User: Which surface of this Campylobacterota phage tail assembly protein does the 93-residue minibinder cover?

Target: MKEQNVKHIKLTNSKTVTMRAPKVGDLRAIKGVQDEEERELALIANLTGLTQDELDEMELKEYRKLQAALMELGGFLERPGATF

Starting binder: DARARRRRRFFLFDRIRILQAVMEAIRSGASSEEMLAALAAALKEQDGTSDEEVVTETLEELIEFMEEVADPDNEDAQRLLKALRELLRAARA

Computed backbone of the complex, before any changes:
């Protein structure tokens, strides 16, 4: 049985963002982005549907919640040496 | 350095190898001294320096991040947060 692994992140004023787990295609889509920080922003945008303008307006504490979700969905702590 | 000041405290991808180095050390049963050495080595490879001040600042940033967002039910995240706190104490000693 295949179920999409997702996380729901509650933001300010009860807005909820849904992040899906990254797939190989998502990593390939950001391969051409050389700046590591821009790669992170592009990946999160792809996994959540947020625009870069929405991410730019986001408070850092809320952005940190997206980073935590990415880390868990991507399995970074479970797989030594994983890179993006 | 304006680049370092602007970006490093907020992006996971700038620190992911450091976090993974600490987790690898945790799983290997490393001492705090060995874990700190692993963190410093990863930081030097990434940034070209492992000065005590840079190591301490990196630890402070990672701890703040993990305290904010670590899921209390995620055992790996909680082990990592606990180890980072021990490393900060060791770096300051």
């Amino acid at each position: 049985m295949k179920e999409q692994n997702v996380k729901h992140i509650k933001l300010t004023n009860s807005k909820t963002v849904t992040m899906r787990a990254p797939k190989v295609g998502d990593l390939r889509a950001i391969k051409g982005v050389q700046d590591e920080e821009e790669r992170e922003l592009a990946l999160i945008a792809n996994l959540t549907g947020l625009t870069q303008d929405e991410l730019d307006e986001m408070e850092l504490k809320e952005y940190r919640k997206l980073q935590a979700a990415l880390m868990e969905l991507g399995g970074f702590l479970e797989r030594p040496g994983a890179t993006f | 350095d304006a680049r370092a000041r602007r970006r490093r405290r907020f992006f996971l991808f700038d620190r992911i190898r450091i976090l993974q180095a600490v987790m690898e050390a945790i799983r290997s049963g490393a001492s705090s001294e060995e874990m700190l050495a692993a963190l410093a080595a990863a930081l030097k490879e990434q940034d070209g320096t492992s000065d005590e001040e840079v190591v301490t600042e990196t630890l402070e940033e990672l701890i703040e991040f993990m305290e904010e967002v670590a899921d209390p039910d995620n055992e790996d995240a909680q082990r990592l947060l606990k180890a980072l706190r021990e490393l900060l104490r060791a770096a300051r000693a």

Model: It covers the target's acidic Glu37 and Glu40, a helical stretch from Arg64 to Leu77, and the tail ending at Phe84. All structures and binding outcomes here are computed, with no experiment behind them. Each mutant is compared with the baseline, the best design so far.

User: Binder Phe11 packs on target Glu37, Glu40, Leu41 and Tyr63, and binder Phe13 on target Arg39, Glu40 and Phe84. After F11L and F13E, does predicted binding go down?

Model: Yes, it goes down. Leu11 keeps only Glu37, while Glu13 forms a salt bridge with Arg39 but sits near the target's like-charged Glu36. Lost packing and repulsion may both contribute.

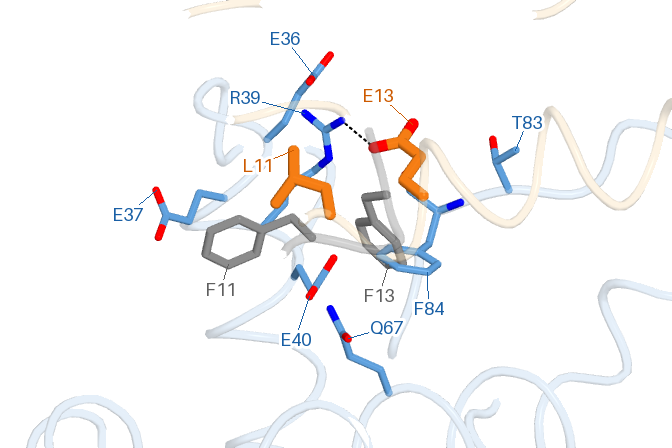
F11L and F13E near target Glu36, Glu37 and Arg39, with old side chains gray, new ones orange and target residues blue. In every panel, a dashed line is a polar contact in that particular model; the discussion ignores those that don't recur across predictions.

User: Consider F10W with L12F. Binder Phe10 touches target Leu60 and Gln67; Leu12 touches target Glu40, Met71 and Phe76. Is predicted binding raised, lowered or preserved?

Model: Lowered. Trp10 keeps the same partners, and Phe12 adds target Gln67 and Leu70. The extra bulk may fit poorly, though the contacts don't show it.

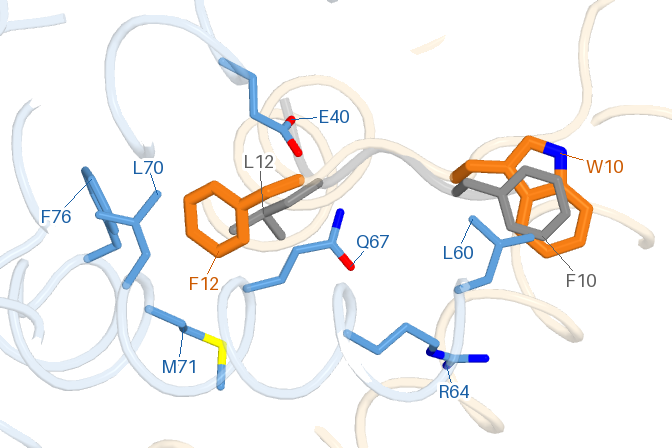
F10W and L12F beside target Leu60, Gln67, Leu70 and Met71.

User: Binder Arg7 grazes target Glu37, Phe11 packs beside it, Leu19 has no steady contact, and Gln20 hydrogen-bonds to the backbone of target Phe76 and Ala82. Does R7Y, F11K, L19I and Q20Y together outperform the baseline?

Model: No, it is predicted to underperform. No reliable bound arrangement emerges, and no single mutation can be blamed.

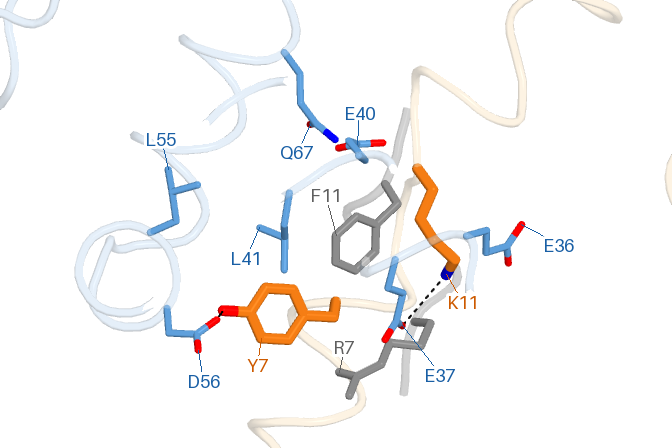
R7Y and F11K near target Glu36, Glu37 and Glu40.

User: Binder Phe13 touches target Arg39, Glu40 and Phe84; Ile16, target Phe76; Val69, target Arg64 and Ala68; and Asn74, target Glu72. With F13M, I16V, V69A and N74Y, is it a weaker or stronger partner?

Model: Stronger, the prediction says, so this becomes the baseline. Met13 lies against target Phe76, Thr83 and Phe84, Val16 meets Met71, Ala69 makes only glancing contact, and Tyr74 rests on Glu72. Flexible methionine may suit the largely nonpolar patch, but the four share the credit.

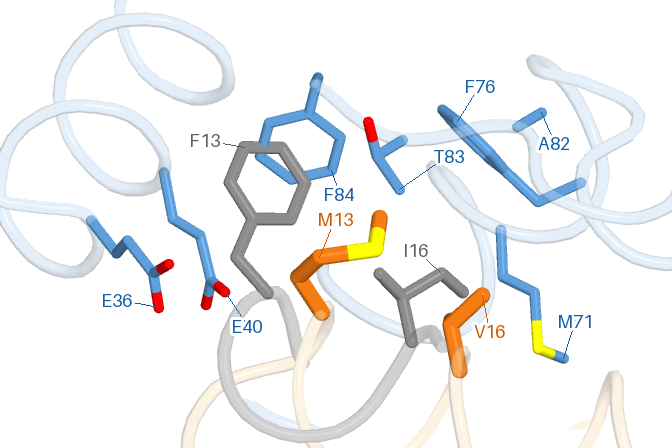
F13M and I16V among target Met71, Phe76, Thr83 and Phe84.

User: Binder Arg8 forms a salt bridge with target Glu36, and Met13 sits on that patch. Do R8H and M13N reduce predicted binding?

Model: No, it stays about level, so the baseline stands. His8 loses the bridge, but Asn13 hydrogen-bonds to Glu36 and still touches Thr83 and Phe84, perhaps compensating.

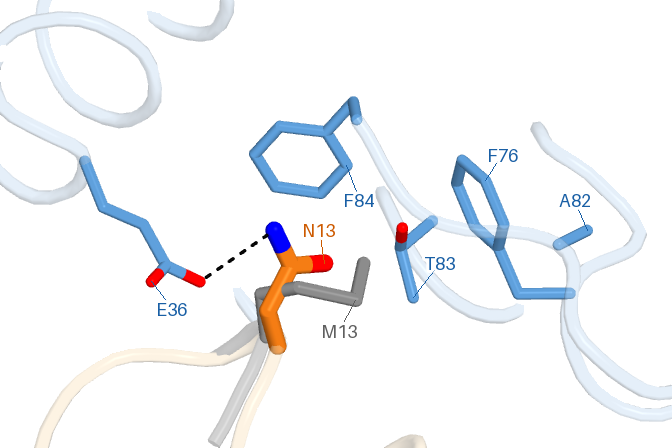
M13N near target Glu36, Thr83 and Phe84.

User: Binder Arg15 hydrogen-bonds to target Gln67. Does R15K raise, lower or preserve binding?

Model: It roughly preserves it in the model. Lys15 only brushes Gln67, suggesting that the bond matters little.

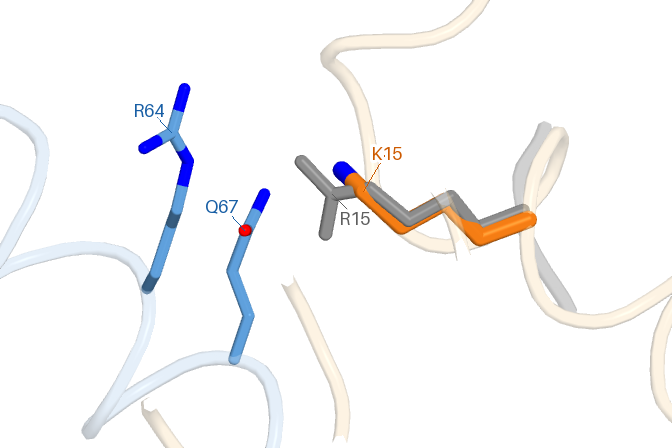
R15K beside target Arg64 and Gln67.

User: R15Q replaces the same arginine and removes its charge. Does that beat the baseline?

Model: No, predicted performance is on par. Gln15 grazes target Arg64 and Gln67, so the charge also seems dispensable. Arg15 stays.

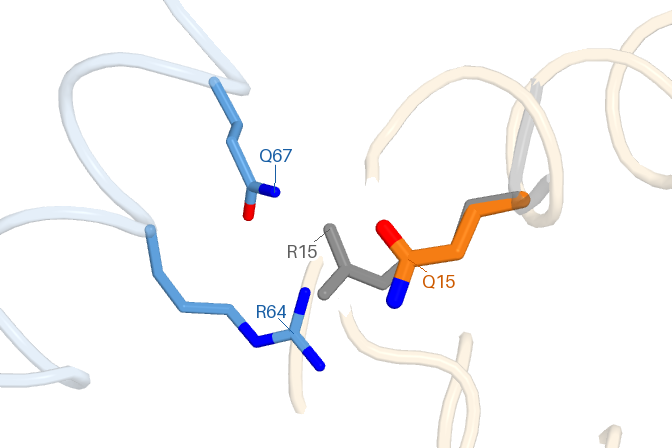
R15Q beside target Arg64 and Gln67.

User: Binder Phe11 now packs on target Glu37 and Glu40, and Gln20 bonds to the backbone of target Phe76 and Ala82. Do F11H and Q20R make a weaker or stronger partner?

Model: A stronger one, as computed, and both carry forward. His11 hydrogen-bonds to Glu40 and touches target Glu36 and Phe84, while Arg20 keeps both backbone partners. A polar ring may suit the acidic patch, and arginine suits backbone carbonyls, but their effects aren't separated.

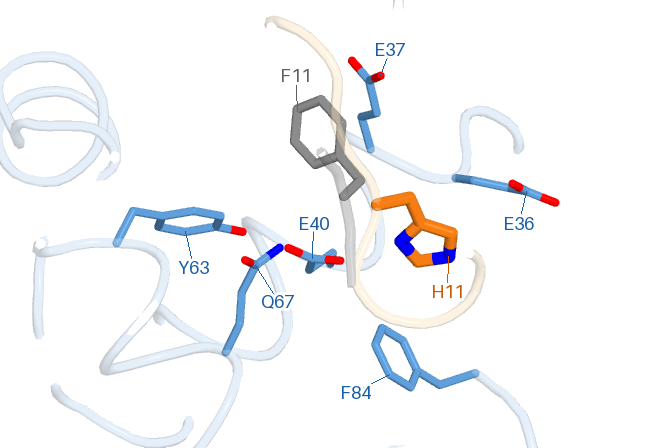
F11H near target Glu36, Glu40 and Phe84.

User: R20E reverses the charge facing that backbone. Does predicted binding fall?

Model: Yes, sharply. Glu20 touches target Pro80 and bonds to the Gly81 backbone, but loses Phe76 and Ala82. Unlike glutamine and arginine, glutamate's side chain cannot donate hydrogen bonds to carbonyls, which likely explains the drop.

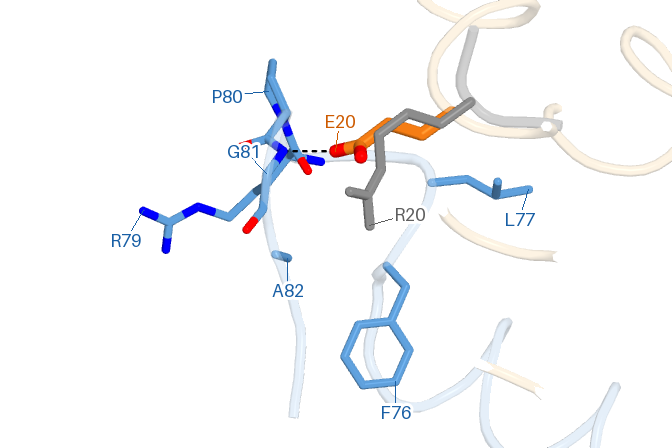
R20E beside target Phe76, Pro80, Gly81 and Ala82.

User: Consider I18F with Y74N. Binder Ile18 has no steady contact; Tyr74 packs on target Glu72, Leu77 and Glu78, hydrogen-bonding to the last. What happens to binding?

Model: It is predicted to drop. Asn74 hardly reaches Glu78, and Phe18 finds no partner. Losing the ring's reach is plausible as a cause, though Phe18 could also disturb the binder's fold.

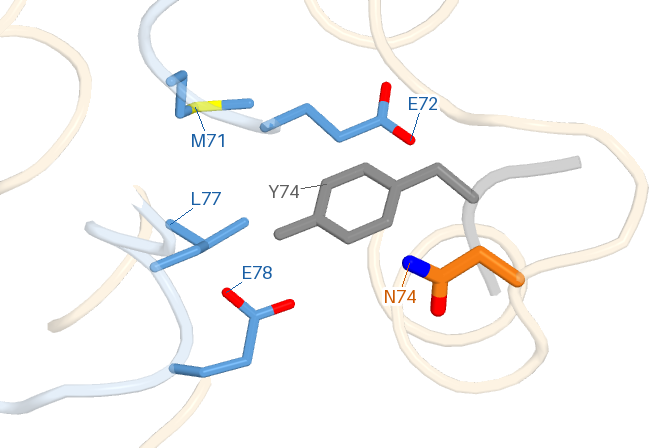
Y74N near target Glu72, Leu77 and Glu78.

User: Binder His11 bonds to target Glu40, and Met13 touches target Phe76, Thr83 and Phe84. Is it correct that H11R with M13F outperforms the baseline?

Model: Incorrect; its predicted binding is far poorer. Arg11 gains a salt bridge with target Glu36 but leaves Glu40, and Phe13 keeps only Phe84. The new charge pair apparently cannot offset the altered fit.

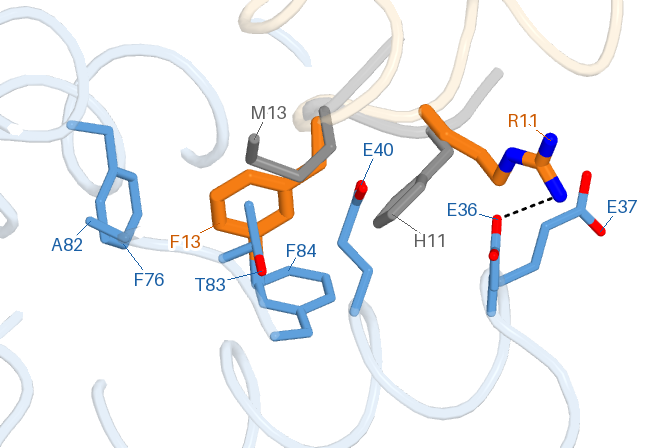
H11R and M13F near target Glu36, Glu40 and Phe84.

User: Binder Arg17 hydrogen-bonds to target Thr83. Is the R17Q mutant weaker or stronger?

Model: Neither, by prediction, and Arg17 stays. Gln17 makes no lasting contact, so that bond looks optional.

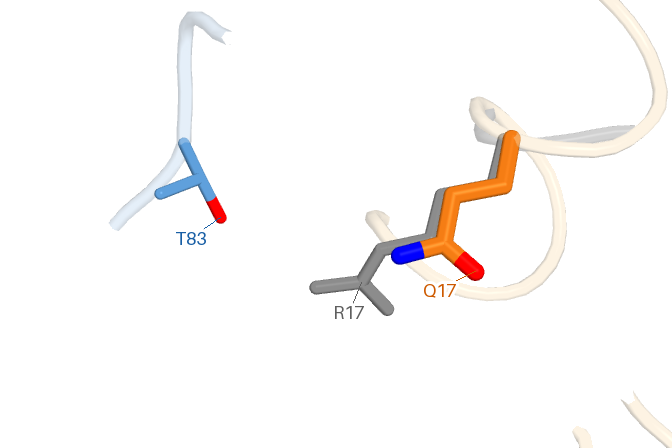
R17Q beside target Thr83.

User: Binder Leu19 only skims target Met71 and Leu77. Does binding go down after L19Q?

Model: Yes, the predicted loss is large, with no dependable placement on the target. Such light contacts don't explain it; leucine may instead support the binder's own helical packing.

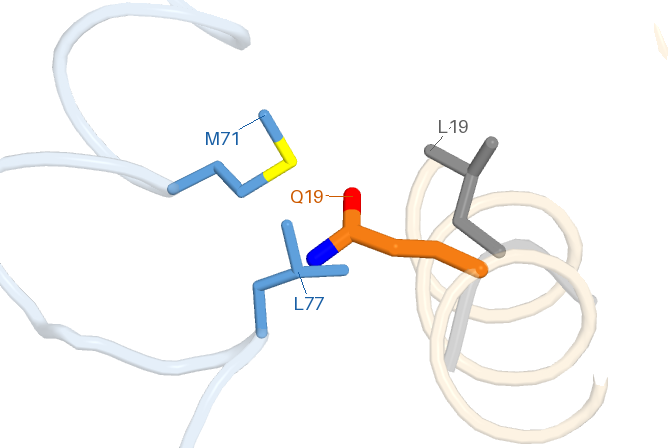
L19Q, laid onto the baseline's pose, near target Met71 and Leu77.

User: Take H11N, M23Y, A69H and Y74K. Binder His11 bonds to target Glu40 and Tyr74 to target Glu78; Met23 has no steady contact, and Ala69 grazes the helix around target Arg64. Is binding raised, lowered or preserved?

Model: Lowered, in the model. Asn11 touches only target Glu37, Tyr23 reaches Leu77 and Glu78, His69 packs on Arg64, Lys65 and Ala68, and Lys74 pairs with Glu78. Binder Met66 loses target Met71 and Asp71 loses target Lys7, but the cause remains unclear.

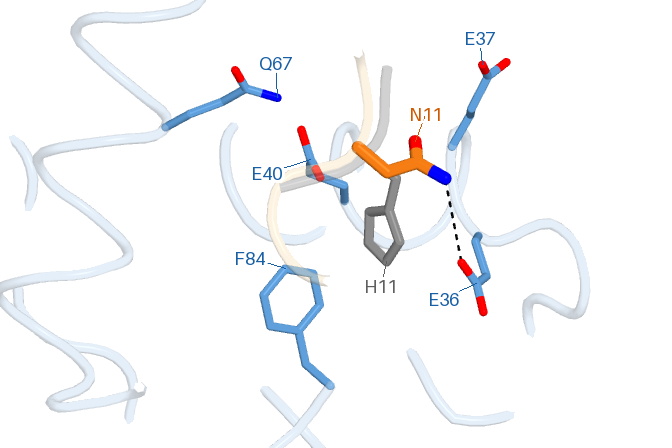
H11N near target Glu37 and Glu40.

User: Binder Leu12 packs on target Gln67, Leu70, Met71 and Phe84, with a backbone hydrogen bond to Glu40. Does L12P do better than the baseline?

Model: No, it is predicted to do much worse, with no trustworthy pose. Proline lacks the backbone NH that likely bonds to Glu40, and cannot match leucine's nonpolar reach.

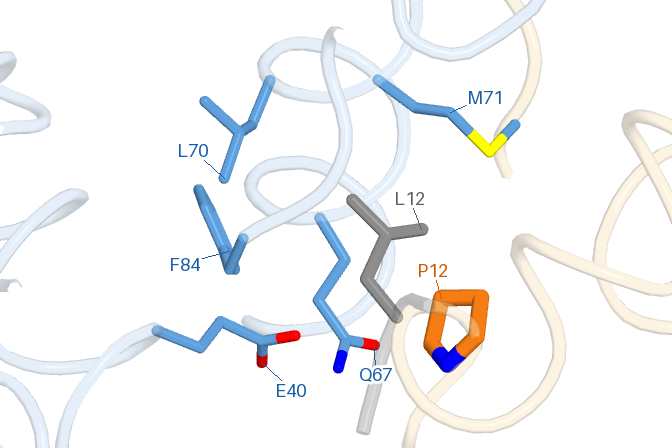
L12P near target Glu40, Leu70 and Met71.

User: Binder His11 touches target Glu36, Glu40 and Phe84. Does H11T alone give a weaker or stronger partner?

Model: Stronger, it appears from the prediction, making this the baseline. Thr11 touches only target Glu37, and binder Met23 gains target Leu77. The contacts don't explain the gain, since Leu11 and Asn11 also touched only Glu37 in poorer mutants. Threonine may help cap the start of the binder helix that follows.

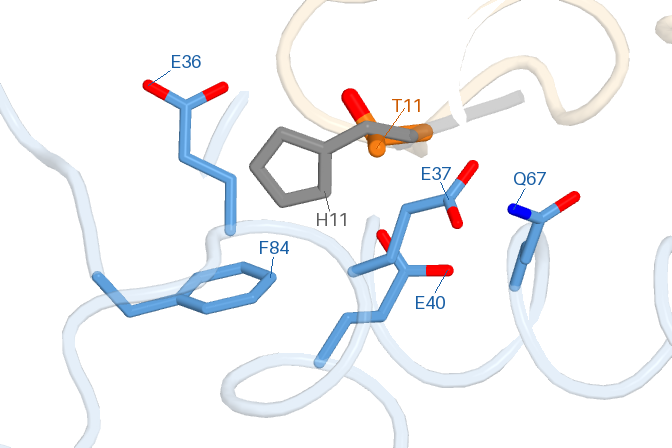
H11T near target Glu36, Glu37 and Glu40.

User: Binder Arg9 and Glu86 have no steady contacts, while Arg15 and the Phe10 backbone bond to target Gln67. Do R9F, F10L, R15K and E86R lower predicted binding?

Model: Yes, they do. Phe9 gains target Glu37, Leu60 and Tyr63, both Gln67 bonds persist, and Arg86 stays clear. However, binder Leu12 loses its packing on Gln67 and Val16 loses target Met71, suggesting a shifted fit. R15K alone was neutral earlier, which points toward the other mutations.

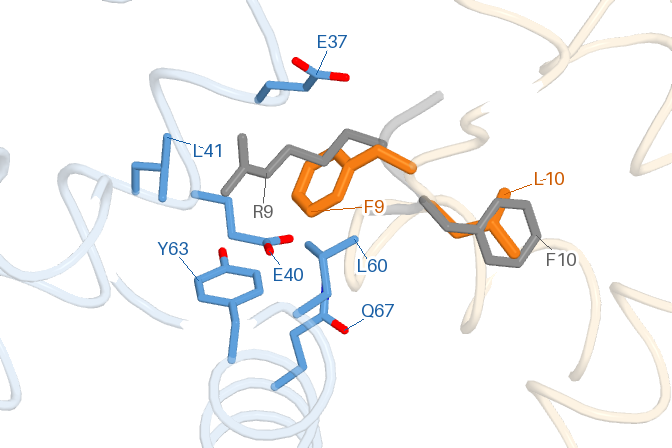
R9F and F10L near target Glu37, Leu60, Tyr63 and Gln67.

User: Which design is best overall?

Model: The one carrying F11T, F13M, I16V, Q20R, V69A and N74Y. Its interface is confidently modelled, and its predicted binding is far better than the starting binder's.

Final binder: DARARRRRRFTLMDRVRILRAVMEAIRSGASSEEMLAALAAALKEQDGTSDEEVVTETLEELIEFMEEAADPDYEDAQRLLKALRELLRAARA

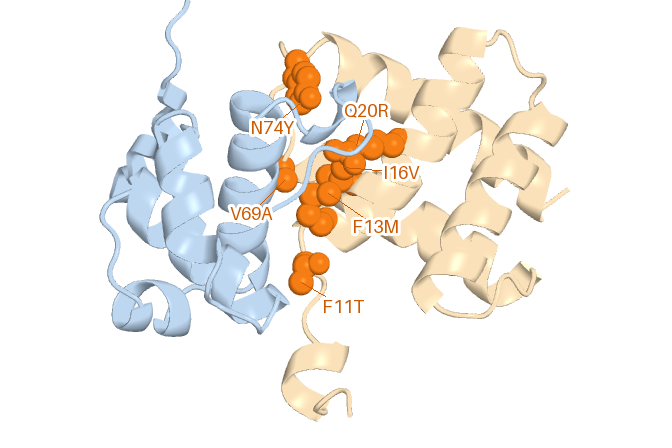
The final complex, with the target pale blue, the binder pale orange and side chains that differ from the start as orange spheres.

User: What does this target want from a binder?

Model: The predictions favor nonpolar side chains against its Leu70, Met71, Phe76, Leu77 and Phe84, supplied by binder Leu12, Met13, Val16, Met23, Phe65 and Leu80. Binder position 12 also needs a backbone free to bond to target Glu40, and position 20 a hydrogen-bond donor such as arginine for the tail's backbone.

They favor threonine at binder position 11, by the acidic patch, and leucine at 19. Tyrosine at 74 appears to suit target Glu72 and Glu78, though it never changes alone. Binder positions 15 and 17 tolerate glutamine.

They disfavor proline at 12, glutamine at 19 and glutamate at 20. Added aromatic packing or a new salt bridge is no guarantee of better predicted binding.